# Side-chain substitutions in a minibinder against a Verrucomicrobiota dehydrogenase

The target is an FAD/FMN-containing dehydrogenase from Verrucomicrobiota, possibly a single domain of it.

Target sequence: MKIILNKRCSALLLAGLFILQPAHADPYAKGSKIKPFQAKDQHEQAFSFDAKTTRFLMVSHDMDTGKKANGVLTTLGKDYLSGKKAVYMANIHGMPGIGRTFALPKMRKYAHRIILADDATLIADFPEQKGKVTILKLADGKVSSVDYWDPATGSPDALLK

Starting binder: EPLSEEELRERFRRLISGVPPANQEYFERIFERARREGYPKAEIVREIRDFMERAIAYFAERGEPVNFEDYYY

All structures and binding changes described here are computational predictions, and none has been checked experimentally.

## Y71S

Y71S, in the binder's C-terminal tail, is expected to reduce affinity. Tyr71 rests against the target's Met63, and with serine there the binder cannot be placed reliably. A small polar side chain may lack the bulk to hold the tail in shape. The starting design remains the running best.

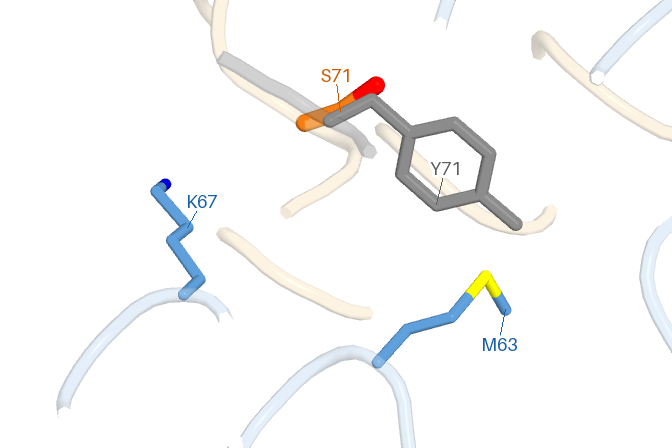
Y71S beside target Met63 and Lys67, with the old side chain in gray, the new one in orange and target residues in blue. These views use one predicted model apiece and draw its polar contacts as dashes; only those that persist from model to model count as bonds in the text.

## E47N

E47N, in helix 3, leaves predicted affinity about the same. Both glutamate and asparagine lie against the target's Ile98, so this contact apparently tolerates a shorter, neutral side chain. The substitution is not kept.

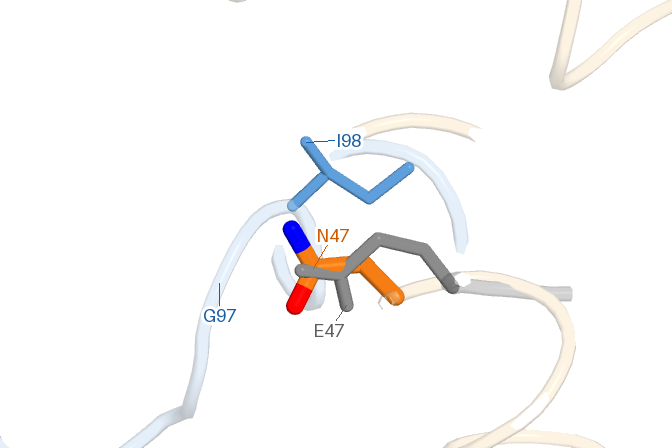
E47N with target Gly97 and Ile98.

## F27D

With F27D in helix 2, predicted affinity is far lower. The binder's Phe27 packs against target Phe102, while the aspartate variant has no dependable binding pose. Replacing an aromatic ring with a carboxylate probably removes nonpolar packing and puts a charge where it is poorly solvated.

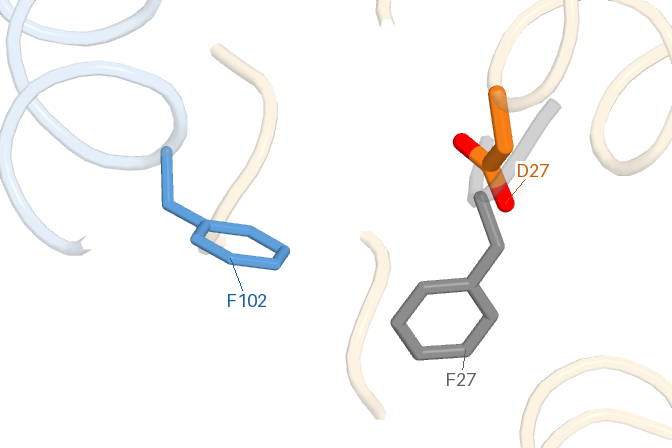
F27D near target Phe102, with the variant overlaid on the earlier design's pose.

## Y72R

The predicted effect of Y72R, in the tail, is strongly negative. Tyr72 nestles among the target's Met63, Met95, Gly99, Phe102 and Ala103, and a backbone hydrogen bond links it to target Lys106. With arginine, the binding geometry becomes uncertain. This largely nonpolar pocket likely suits a ring better than a flexible cation, especially with a lysine next door.

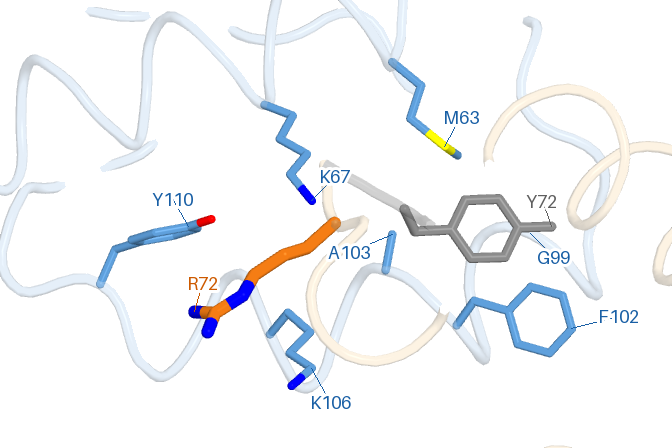
Y72R among target Met63, Lys67, Gly99, Phe102, Ala103, Lys106 and Tyr110.

## R54W and Y72K

Combining R54W in helix 3 with Y72K is expected to reduce affinity sharply. The binder's Arg54 only grazes target Pro96, whereas Tyr72 fills the pocket just described, and the variant yields no trustworthy pose. Lysine could pose the same problem as arginine at position 72, but its effect cannot be separated from the tryptophan's. Neither is kept.

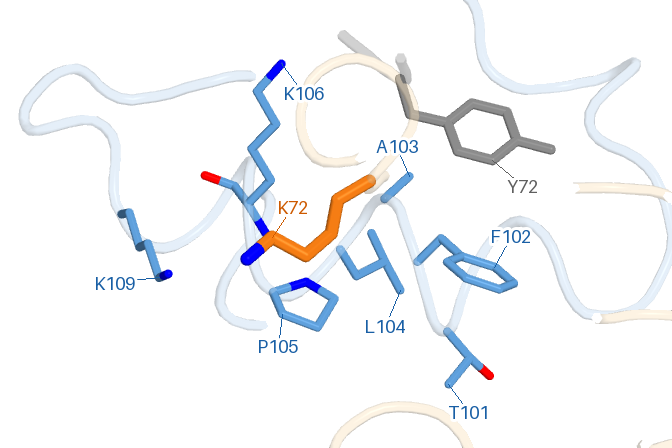
Y72K overlaid on the earlier design's pose, with target Thr101, Phe102, Ala103, Leu104, Pro105, Lys106 and Lys109.

## Y71I

Y71I makes little difference to predicted affinity. Isoleucine gives up the tyrosine's contact with target Met63 and only brushes target Lys67 and Lys106. The binder's Tyr58 also loses Met63, and Tyr72 loses target Met95. In exchange, binder Tyr73 gains packing against target Ala90 and Ala103 and a backbone hydrogen bond with Met63.

These shifts may cancel out. Taken with the serine result, they suggest that position 71 needs some bulk but not necessarily a ring. Tyr71 stays.

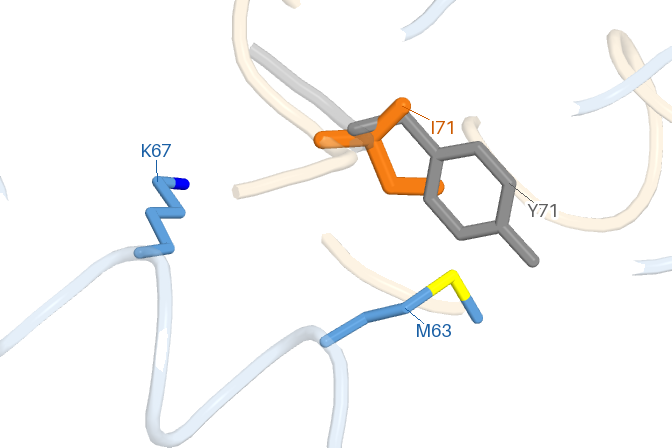
Y71I with target Met63 and Lys67.

## Y58M

Predicted affinity is lower with Y58M in helix 3. Tyr58 leans on the target's Met63 and hydrogen-bonds to its Asp64, while the methionine variant cannot be positioned with confidence. Methionine is nonpolar but has no hydroxyl to offer the carboxylate, which may explain the loss.

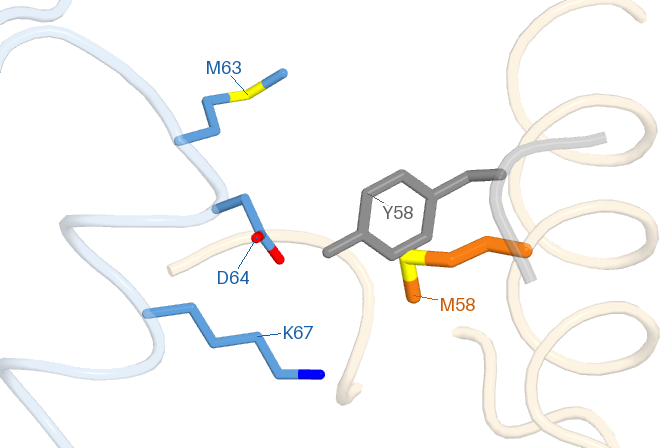
Y58M with target Met63, Asp64 and Lys67.

## E47D

E47D is expected to enhance affinity. Aspartate sits against target Ile98 just as glutamate does, so the contacts do not explain the gain. Since the similarly sized asparagine makes no difference, the benefit may require both a short side chain and a negative charge. This variant becomes the running best.

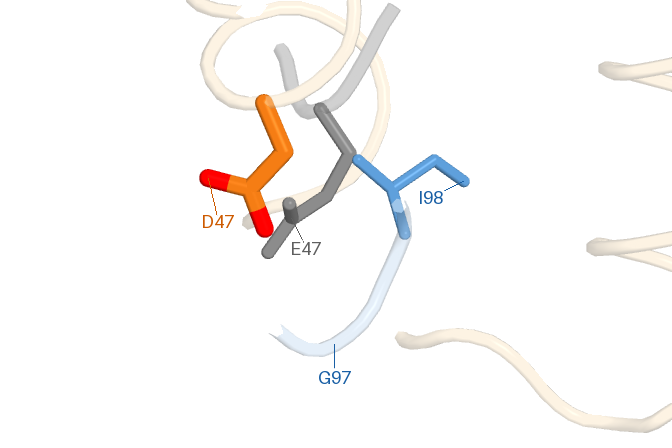
E47D with target Gly97 and Ile98.

## Y39W

For Y39W, in the loop between helices 2 and 3, the predicted effect is negative. Both rings cover target Gly97 and Ile98, but only tyrosine hydrogen-bonds to the Ile98 backbone. Elsewhere, binder Glu37 gains a hydrogen bond to target Thr101 and binder Asp70 a backbone one to target Lys106, while binder Tyr58 loses one to target Lys67. The larger ring seemingly cannot make up for the lost polar anchor, and Tyr39 stays.

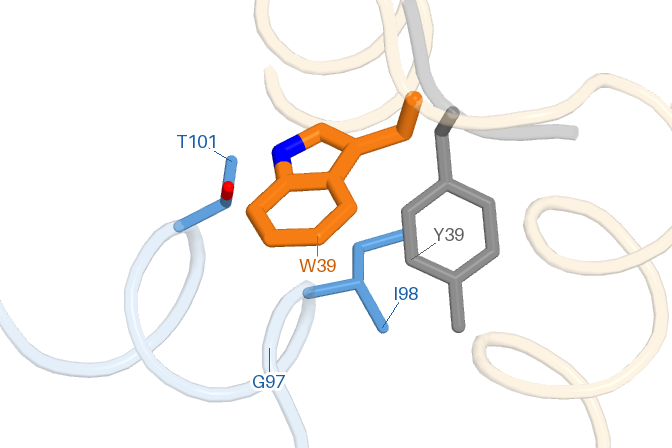
Y39W with target Gly97, Ile98 and Thr101.

## E69D

Shortening an acidic tail residue with E69D lowers predicted affinity. Either side chain has only marginal contact with target Lys106, so the interface offers no clear explanation. Glu69 is retained.

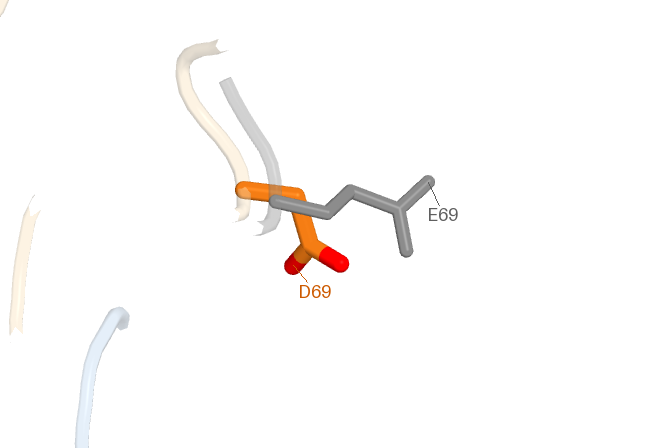
E69D, with no target residue near enough to be drawn.

## A34I and D47E

With A34I in helix 2 and D47E together, predicted affinity is much lower. The binder's Ala34 lightly touches target Ile98 and Thr101, and Asp47 packs against Ile98. The variant has no reliable pose.

D47E alone would simply restore the starting design, which does have a defined pose. That points to Ile34 contributing, perhaps by crowding a space that fits alanine. Both substitutions are dropped.

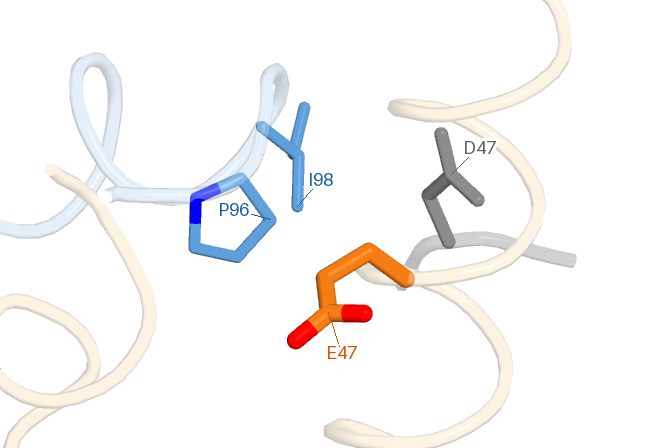
D47E near target Pro96 and Ile98, with the variant overlaid on the earlier design's pose.

## I44L

The predicted effect of I44L, in helix 3, is positive. Leucine, like isoleucine, only skims target Ile98, but the binder's Arg33 now also packs against target Pro105. The gain may be indirect, with the change in branching letting the helices settle a little differently. Leu44 joins Asp47 in the running best.

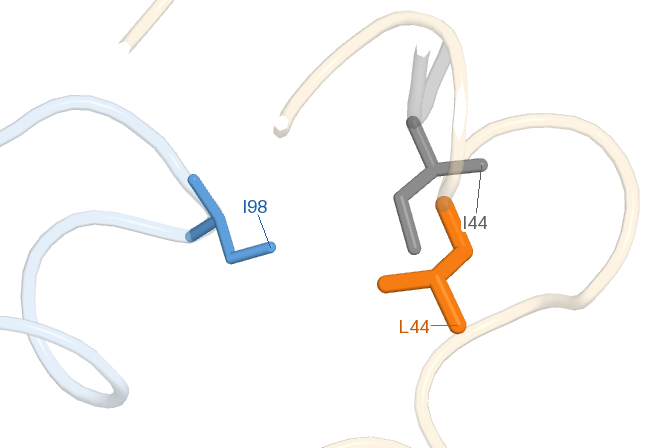
I44L with target Ile98.

## R33E

Reversing a charge in helix 2 with R33E leaves predicted affinity essentially unchanged. Arg33 contacts target Thr101 and Pro105 but sits near the like-charged target Arg108. Glutamate keeps Thr101, loses Pro105 and removes that repulsion without forming a salt bridge. The electrostatic relief may just offset the lost packing, and Arg33 stays.

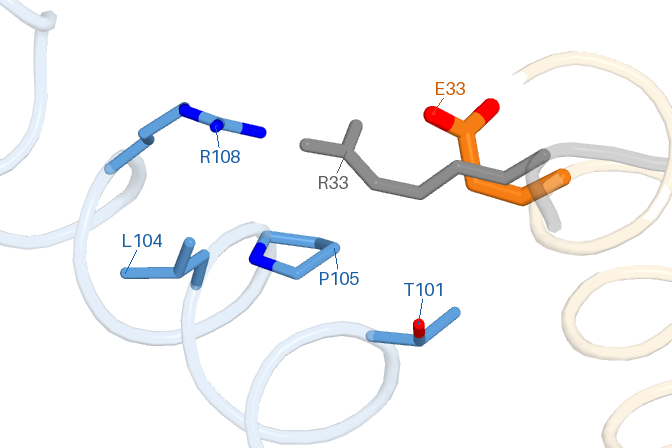
R33E with target Thr101, Leu104, Pro105 and Arg108.

## Y73E

Y73E, at the binder's C-terminus, is expected to reduce affinity greatly. Tyr73 packs among the target's Met63, Ile92, Met95 and Met107. It makes backbone hydrogen bonds to target Asn70 and Tyr110, and its side chain bonds to the backbone of target Asn91.

With glutamate, no convincing pose emerges. Tyrosine plausibly suits this pocket because its ring meets the nonpolar walls while its hydroxyl reaches a polar partner. A carboxylate would be costly to bury there.

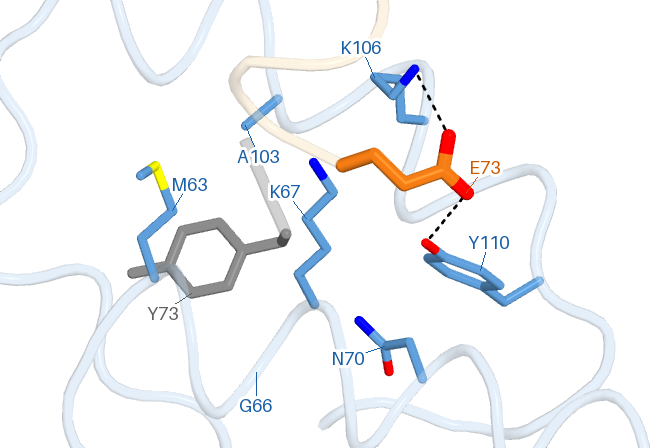
Y73E with target Met63, Gly66, Lys67, Asn70, Ala103, Lys106 and Tyr110.

## I30V

Predicted affinity falls with I30V in helix 2. Isoleucine spans target Thr101 and Phe102, whereas valine, one carbon smaller, reaches only Phe102. Binder Arg33 picks up a hydrogen bond to the Thr101 backbone, but this apparently does not replace the lost packing. Ile30 is retained.

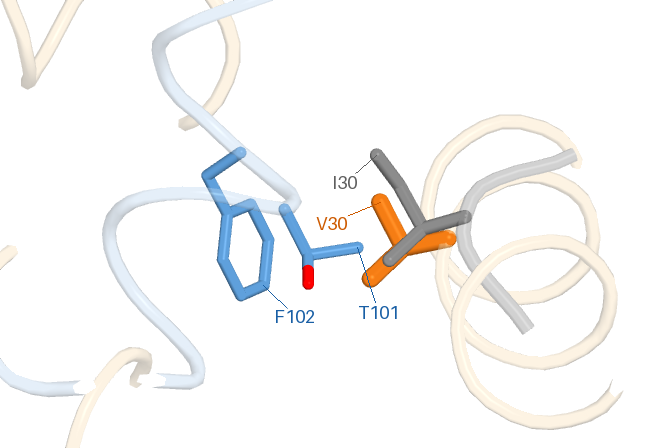
I30V with target Thr101 and Phe102.

## F51Y and I56R

F51Y and I56R, both in helix 3, are together expected to enhance affinity. Tyr51 keeps the phenylalanine's packing against target Phe102, and position 56 has no persistent target contact before or after. New packing appears between binder Ile48 and Phe102, binder Tyr58 and target Asp64, and binder Asp70 and target Lys67. Meanwhile, binder Tyr72 loses touch with target Met95 and Phe102.

The gain may come from this resettling of the interface, but it cannot be assigned to either substitution alone. Both enter the running best.

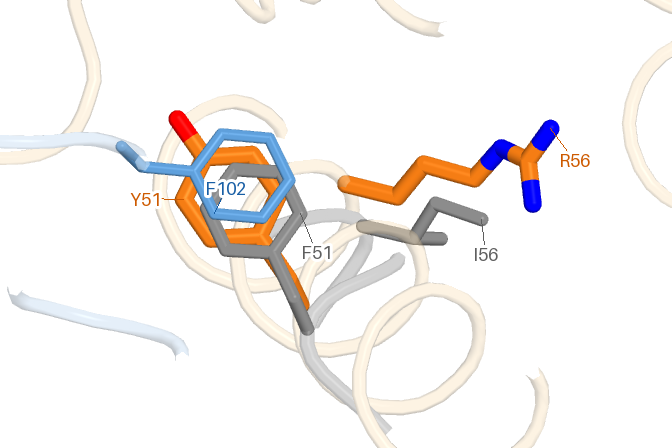
F51Y and I56R, with target Phe102.

## Y58D and F59Q

The predicted effect of Y58D with F59Q, again in helix 3, is strongly negative. Tyr58 packs against and hydrogen-bonds to target Asp64, and Phe59 grazes target Lys67, but neither replacement holds a lasting contact. The salt bridge from binder Arg62 to Asp64 disappears, as does the packing of binder Ile48 on target Phe102 and binder Asp70 on Lys67.

Binder Tyr73 gains contacts with target Gly66, Ala90 and Lys106, seemingly too little to compensate. Asp58 may repel Asp64, and losing Phe59 may loosen the binder itself, though the two effects are not separable. Neither substitution is kept.

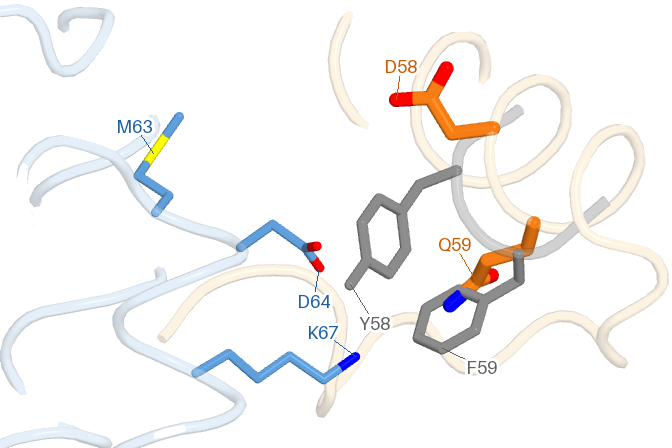
Y58D and F59Q with target Met63, Asp64 and Lys67.

## Y58F

With Y58F, predicted affinity is far lower. Phenylalanine cannot make the tyrosine's hydrogen bond to target Asp64 and is left with only glancing contact there, although binder Tyr73 gains packing against target Gly66. Only the hydroxyl has been removed, so that group appears crucial, consistent with the methionine and aspartate variants. Tyr58 stays.

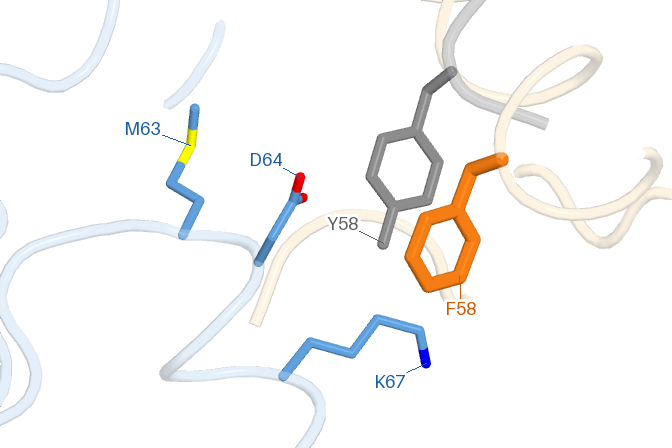
Y58F with target Met63, Asp64 and Lys67.

## The best design and what the target favors

The best design carries I44L, E47D, F51Y and I56R. Its predicted affinity is far higher than the starting binder's, and its interface is modelled with confidence.

Final binder: EPLSEEELRERFRRLISGVPPANQEYFERIFERARREGYPKAELVRDIRDYMERARAYFAERGEPVNFEDYYY

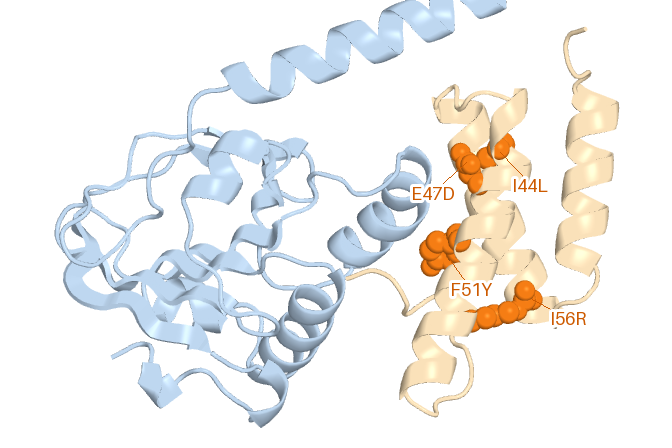
The final complex, with the target in pale blue, the binder in pale orange and side chains that differ from the start as orange spheres.

The predictions favor nonpolar coverage of the target's Ile98, Thr101 and Phe102. The binder supplies it through Tyr26, Phe27, Ile30, Ile48 and Tyr51, with Tyr39 adding a hydrogen bond to the Ile98 backbone. Beside Ile98, they prefer aspartate at binder position 47 and leucine at 44, for reasons the direct contacts leave open.

They also favor tyrosines at binder positions 72 and 73, filling the pockets around target Met63, and some bulk at 71. The neighboring charged patch is met by complementary groups: the binder's Tyr58 hydroxyl and Arg62 engage target Asp64, and its Asp70 pairs with target Lys67 and Lys106.

The predicted penalties argue against charged residues at binder positions 27, 72 and 73, and against giving up the tyrosine hydroxyl at 58 or 39. They also discourage shortening Ile30 or Glu69 and, less certainly, enlarging Ala34.